Editing a nanobody against an Enterobacterales glycosyltransferase

The target, a glycosyltransferase from Enterobacterales: MTNSDTSDLYNNQKNIVFVITKSEVGGAQTWVSQLKFILEEKHNIFLITSETGWLTDFFEPEKVKIVPGLVSMLKPGAIFKISSALKEFNADLVISNSATAGLYSRLAKIFYRHKHIYVSHGWSCIYNGGRFEKIFCLIERFLSLLTNKVLCVSINDQYNATHVIGINADKTVVIRNSINPMEKKTSSIRNLKFCL

The starting nanobody, numbered sequentially along its chain: EVQLVESGGGLVQPGGSLRLSCAASGSTFSIIIMAWYRQAPGKGRELVAGINLFDGTFYADSVKGRFTISRDNAKNTLYLQMNSLRPEDTAVYYCAFVIQLGGYFDVHLYWGQGTLVTVSS

Predicted complex (target, then binder):
Amino acid sequence: MTNSDTSDLYNNQKNIVFVITKSEVGGAQTWVSQLKFILEEKHNIFLITSETGWLTDFFEPEKVKIVPGLVSMLKPGAIFKISSALKEFNADLVISNSATAGLYSRLAKIFYRHKHIYVSHGWSCIYNGGRFEKIFCLIERFLSLLTNKVLCVSINDQYNATHVIGINADKTVVIRNSINPMEKKTSSIRNLKFCL
Amino acid sequence: EVQLVESGGGLVQPGGSLRLSCAASGSTFSIIIMAWYRQAPGKGRELVAGINLFDGTFYADSVKGRFTISRDNAKNTLYLQMNSLRPEDTAVYYCAFVIQLGGYFDVHLYWGQGTLVTVSS
């Protein structure tokens, strides 16, 4: 008996780097930890975040890089530190999980080219932008040119990406119930595999 | 609200075994991640083992091959089978559940009260 079906699915190992601003427990951090558990069977999984915390406990120390500048949009030196970490990890795919992490890690493509997935856990440019909403949305639209796929957590989140921000609809994908334990949904995993 | 109750701790000789349990009770909730932490005297709390929705597991290097995490979804219960116990495994063991109460980002970490494991002659 051959395992040809198994070998066809798993013939390429990748270096996948999650970038997220904070390591304390939360929705985005939980999503990252679940995906790490699934993907690490086949791939090397690394983390870039601002400080140690709940999320870093699930990673071996040598697979974690701390970049304190991730907590602020006023720390552009973080772009260089992230690109250096991506080079050190020999990253194939970067998955960013917050506005600041997404800003710096997408701009890090200037120094280290990589495939990039941005996960919207809610568009901060829309609900935190205030008087400057249009400017922040233009920044996110421009950053989408550096992004291979944008994962949206709801249909409403996708609507905002395409109609408010103006991100190309072909780049957007809705990930539904990615945390739900009783659904063996592979949509998030399938979309990641297409990007790998 | 959500309550976590550990059991199964106690005194055991080196090389012995214990099985820890942690049961969750309360209102309707979705349990996303279940984990065991421990805190030895004079040390910080550390992750021992975790299990997620898809039965993906994580173990600290110090316990790999000796400890097995498992769950019973019907009972909302987490287990830790601890074999080949060593004196350095002596600690208060805590269960910790990541629970989703409502929307996608309504995610919280709940802790049990802890159960003491002593490995000593």

All structures and binding effects here were computed, not measured, and remain predictions however plausible they seem.

1. F58Y with V107I: predicted binding deteriorated versus the starting design, our first reference. In CDR2, the binder's F58 had rested against the target's F37 and F58, while V107 in CDR3 lay over target G26 and G27. The edits added a hydroxyl and a methylene, respectively. The variant could not be placed reliably, and neither edit could be blamed alone.

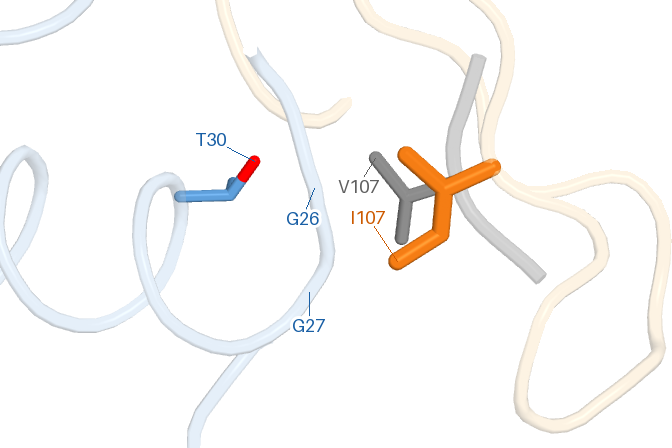
V107I laid onto the earlier pose near target G26, G27 and T30, with the old side chain gray, the new one orange and target residues blue. Here and below, any dashes link polar atoms that lie close in one sampled model; the text goes by what most predictions agree on, which may be fewer bonds.

2. The predicted verdict on F58P was reduced binding. Proline removed the ring that had touched the two target phenylalanines, and no dependable pose emerged. Its short reach or its constraint on the backbone may have been responsible.

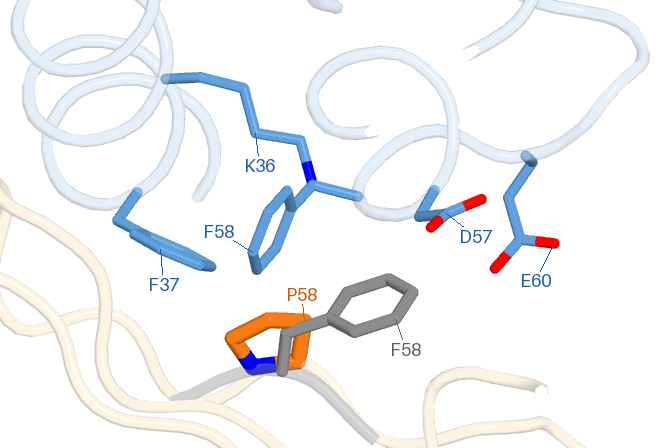
F58P laid onto the earlier pose near target F37, D57, F58 and E60.

3. For N52M, the computed call was weaker binding than the reference. The binder's N52, in CDR2, had packed against target F37. Methionine often suits an aromatic neighbor, but this variant had no trustworthy pose, so perhaps the longer chain lacked room.

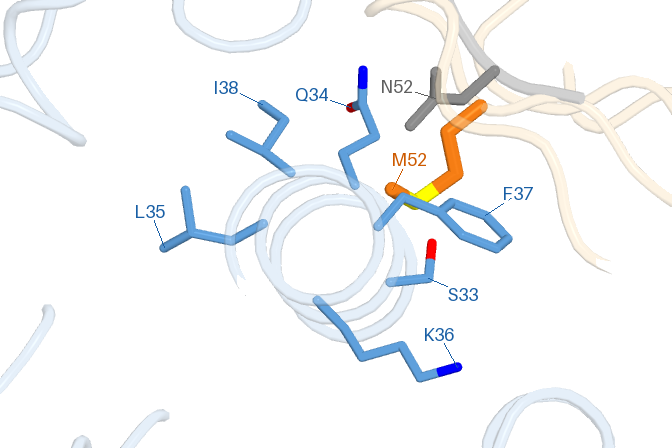
N52M laid onto the earlier pose near target Q34, F37 and I38.

4. F105W: predicted binding held roughly steady, and the reference stayed. The binder's F105, in CDR3, had leaned on target H121. The larger ring brought no evident advantage, and the pose was too uncertain to say what it touched.

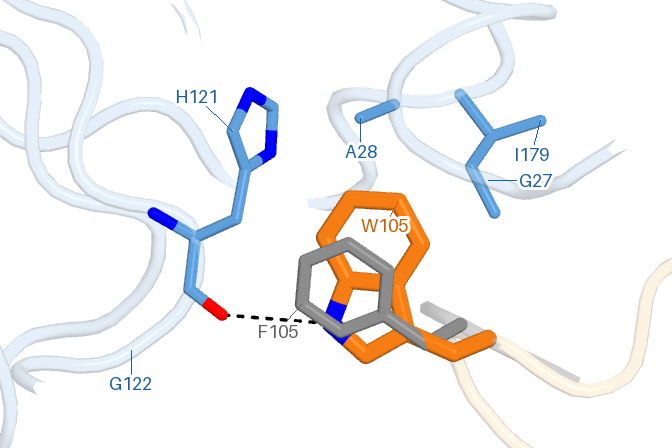
F105W near target G27, H121 and I179.

5. The modelled verdict on V98Q was reduced binding. V98, in the binder's CDR3, had met target V25 and W54 in a nonpolar contact. With glutamine the placement became uncertain, plausibly because a longer, polar side chain suited that greasy patch poorly.

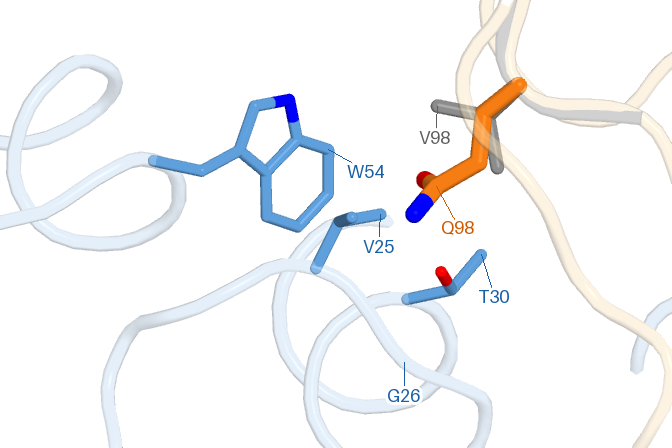
V98Q laid onto the earlier pose near target V25 and W54.

6. For F58D, the predicted call was weaker binding than the reference. The binder gave up its ring against target F37 and F58, and no reliable pose was found. Aspartate offers little surface for packing, and its charge may have been unwelcome near the target's D57 and E60.

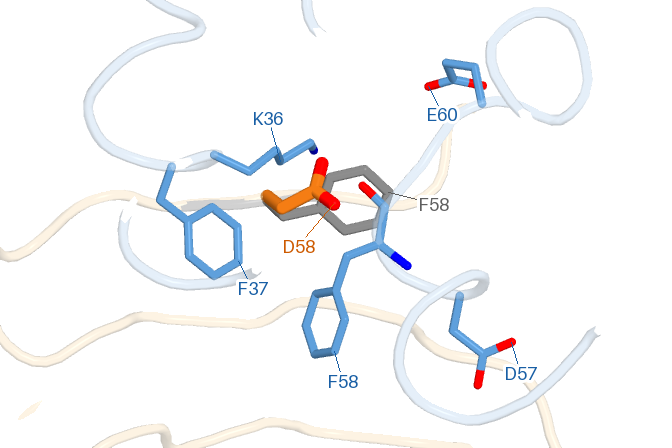
F58D laid onto the earlier pose near target F37, D57, F58 and E60.

7. F58K: predicted binding improved greatly, and this variant became the reference. The binder's lysine still packed against target F58 and added a salt bridge to target E60, although its position lost contact with F37 and binder I33 lost target Q34. Lysine has a long hydrocarbon stem and a positive tip, which probably suited an aromatic patch with an acidic rim. Tyrosine, proline and aspartate had not offered that combination.

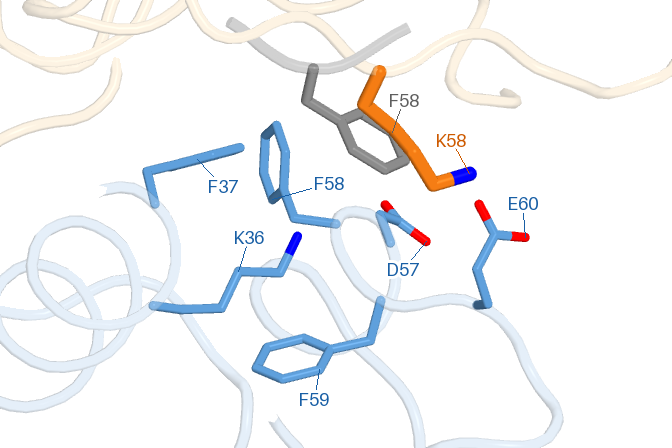
F58K near target F37, F58 and E60.

8. The computed verdict on I33L with Y104F was reduced binding. In CDR1, the binder's I33 had touched target W54 and F58, but leucine kept only F58. In CDR3, Y104 had touched target V153 and N177, but phenylalanine kept only V153. Binder F54 also lost target K185. Both the branching of isoleucine and the hydroxyl of tyrosine may have mattered, but the pair could not be separated.

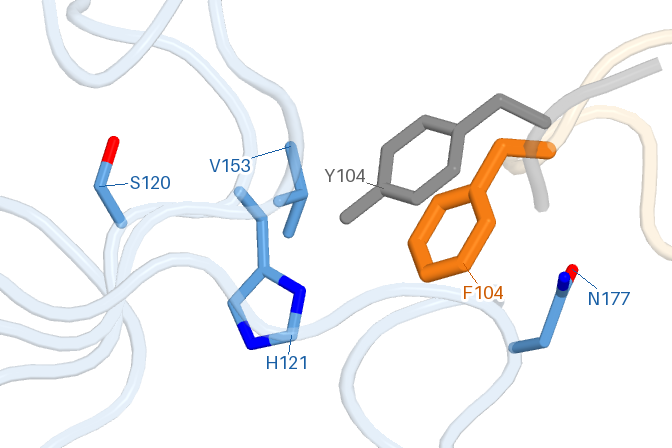
Y104F near target H121, V153 and N177.

9. For L53S with F105L, the predicted call was stronger binding, and both edits were carried forward. In CDR2, the binder's L53 had packed on target P181, whereas serine only grazed Q34. F105 had covered target G27, H121 and V153, whereas leucine just brushed the first two. Elsewhere, binder I33 regained target Q34, Q100 reached target I179, and F54 picked up target F37 while losing K185. Smaller side chains may have let their neighbors settle, though neither edit earned the credit alone.

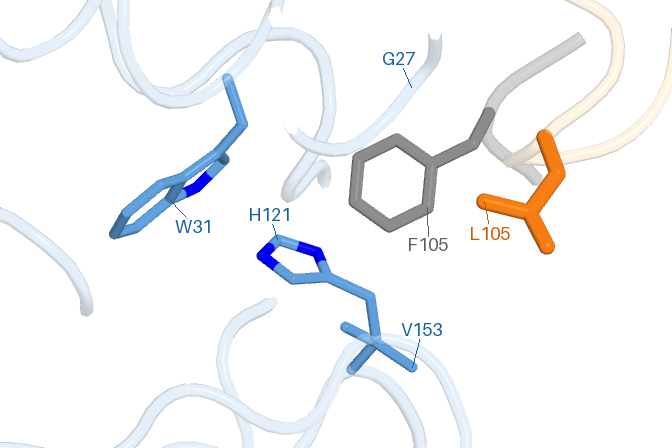
F105L near target G27, H121 and V153.

10. D55G: modelled binding held about steady versus the reference, and the edit was not kept. Neither aspartate nor glycine at this CDR2 position made lasting contact with the target, which fitted the small effect. The neighboring binder F54 lost target F37 at no clear cost.

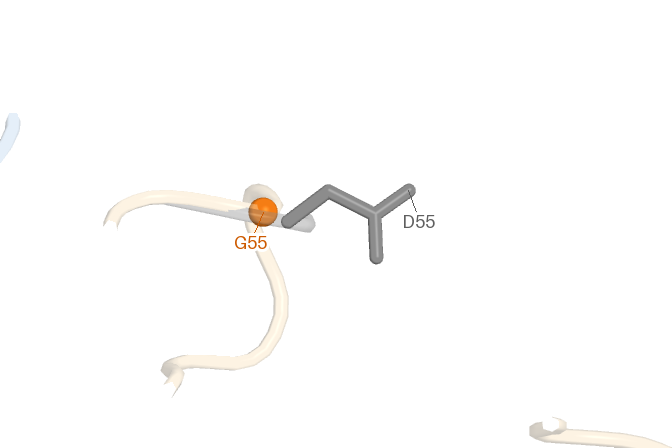
D55G, with no target residue close enough to be drawn.

11. The predicted verdict on N52S was improved binding, making this the new reference. The binder's asparagine had by now only skimmed target Q34 and F37, while serine packed against F37. Binder F54 traded target F37 for K184 and K185, and I33 lost target Q34. Binder K58 gained target F59 but gave up its salt bridge to E60, so that bridge was apparently dispensable. A small residue may have let CDR2 sit closer, consistent with the earlier result for methionine.

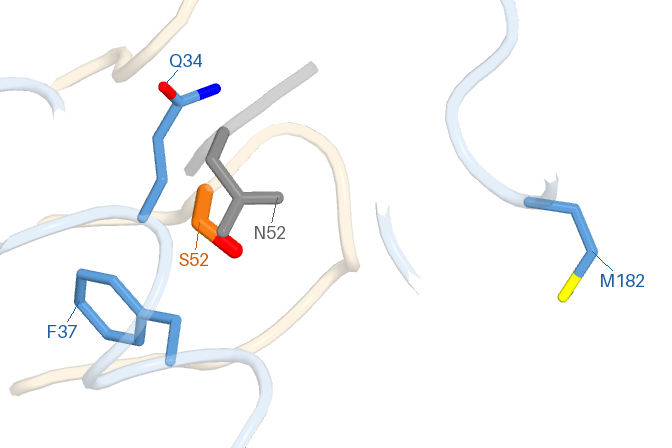
N52S near target Q34 and F37.

12. For I33D, the computed call was much weaker binding than the reference. The binder's I33 had packed against target W54 and F58, and with aspartate there was no credible pose. Pressing a carboxylate against two aromatic rings would probably cost it its surrounding water while replacing little of the nonpolar contact.

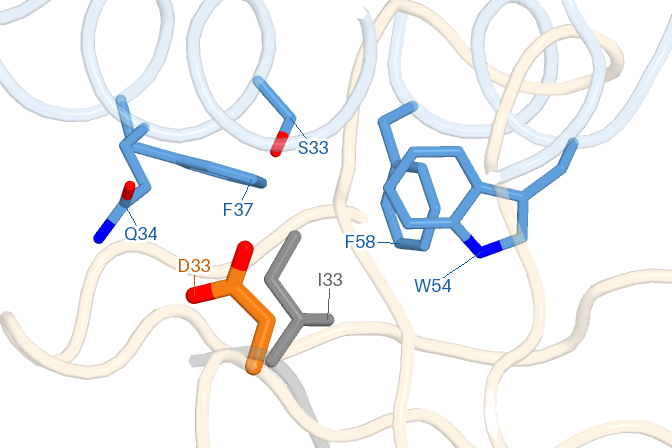
I33D laid onto the earlier pose near target W54 and F58.

13. L109A: predicted binding deteriorated sharply versus the reference. L109, in the binder's CDR3, had rested on target V25, and the alanine variant could not be positioned with confidence. Trimming leucine to a methyl group may have removed that hydrophobic contact or support for the loop itself.

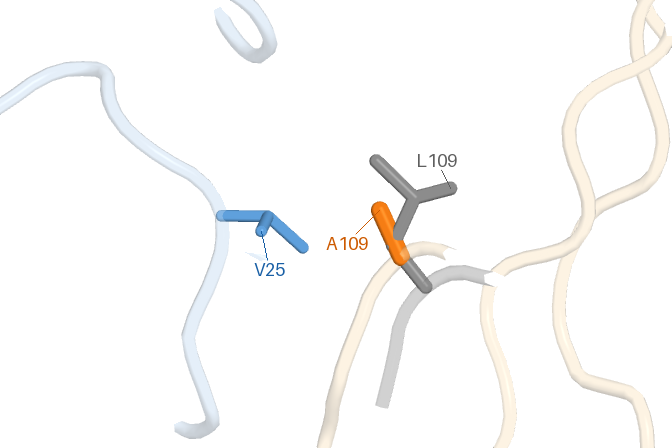
L109A near target V25.

14. The modelled verdict on G56Y was reduced binding. The binder's G56, in CDR2, had scarcely reached target F37. Tyrosine packed on target F37 and I38 and hydrogen-bonded to E41 and K185, and binder K58 recovered its bridge to target E60. However, binder F54 lost target K185, K58 lost target F59, and the framework's K64 lost its own bridge to E60. The new contacts apparently did not repay those losses, or perhaps the loop needed glycine's flexibility.

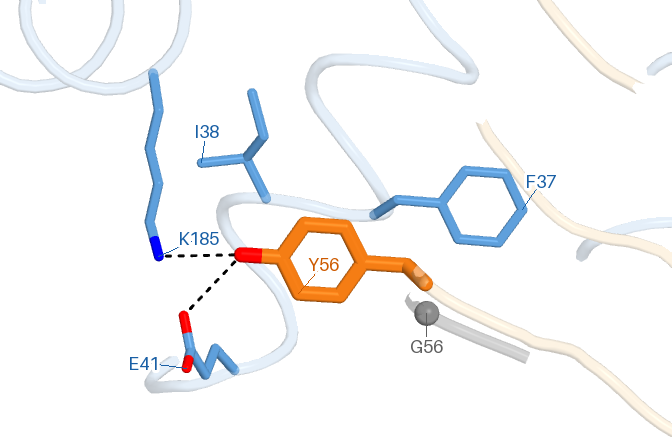
G56Y near target F37, I38, E41 and K185.

15. For S52E with L109F, the predicted call was much weaker binding than the reference. Glutamate still touched target F37, and phenylalanine kept target V25 and added W54. Elsewhere, binder F54 lost target Q34 and V107 lost target G26. These modest shifts did not readily explain so large a drop. A longer, charged residue at 52 or extra bulk at 109 could have been the cause, but neither edit was tested alone.

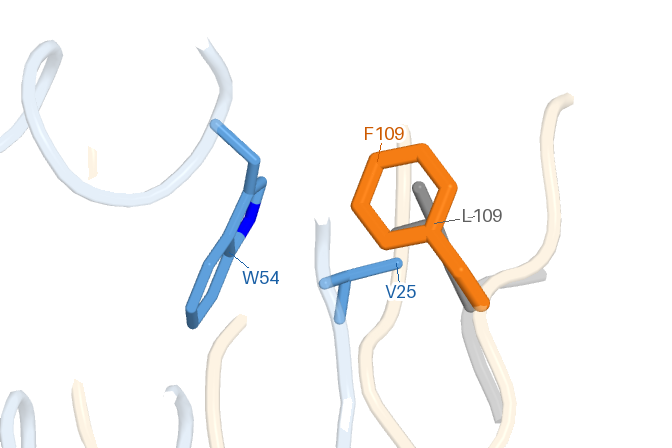
L109F near target V25 and W54.

The best design overall was variant 11, carrying N52S, L53S, F58K and F105L. It had a confidently modelled interface and was predicted to bind far better than the start.

Its sequence: EVQLVESGGGLVQPGGSLRLSCAASGSTFSIIIMAWYRQAPGKGRELVAGISSFDGTKYADSVKGRFTISRDNAKNTLYLQMNSLRPEDTAVYYCAFVIQLGGYLDVHLYWGQGTLVTVSS

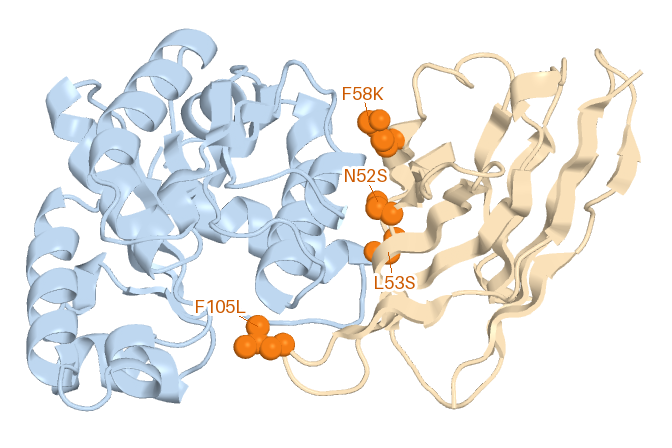
The final complex, with the target pale blue, the binder pale orange and the side chains that differ from the start as orange spheres.

So what did this target want from a binder? The predictions favored a nonpolar core, with binder I33, V98 and L109 covering the target's V25, W54 and F58. At the acidic edge they favored lysine at binder position 58, the single edit with a large predicted gain. It finished against target F37, F58 and F59, while binder K64 paired with target E60. Beside target F37, they favored a small serine at 52 and glycine at 56.

The rest of the interface was less directly tested. Binder F54 spread across target Q34, I38, P181, K184 and K185, and framework L47 lay on target D57 and F58. Binder Y104 packed on target W31, H121 and V153 and hydrogen-bonded to H121, while V107 covered target G26, G27 and T30. The smaller S53 and L105 were favored only as a pair.

The predictions argued against aspartate at binder positions 33 and 58, proline at 58, glutamine at 98, alanine at 109, and larger side chains at 52 or 56. Around CDR2 especially, they favored side chains that fitted alongside their neighbors over those that simply touched more of the target.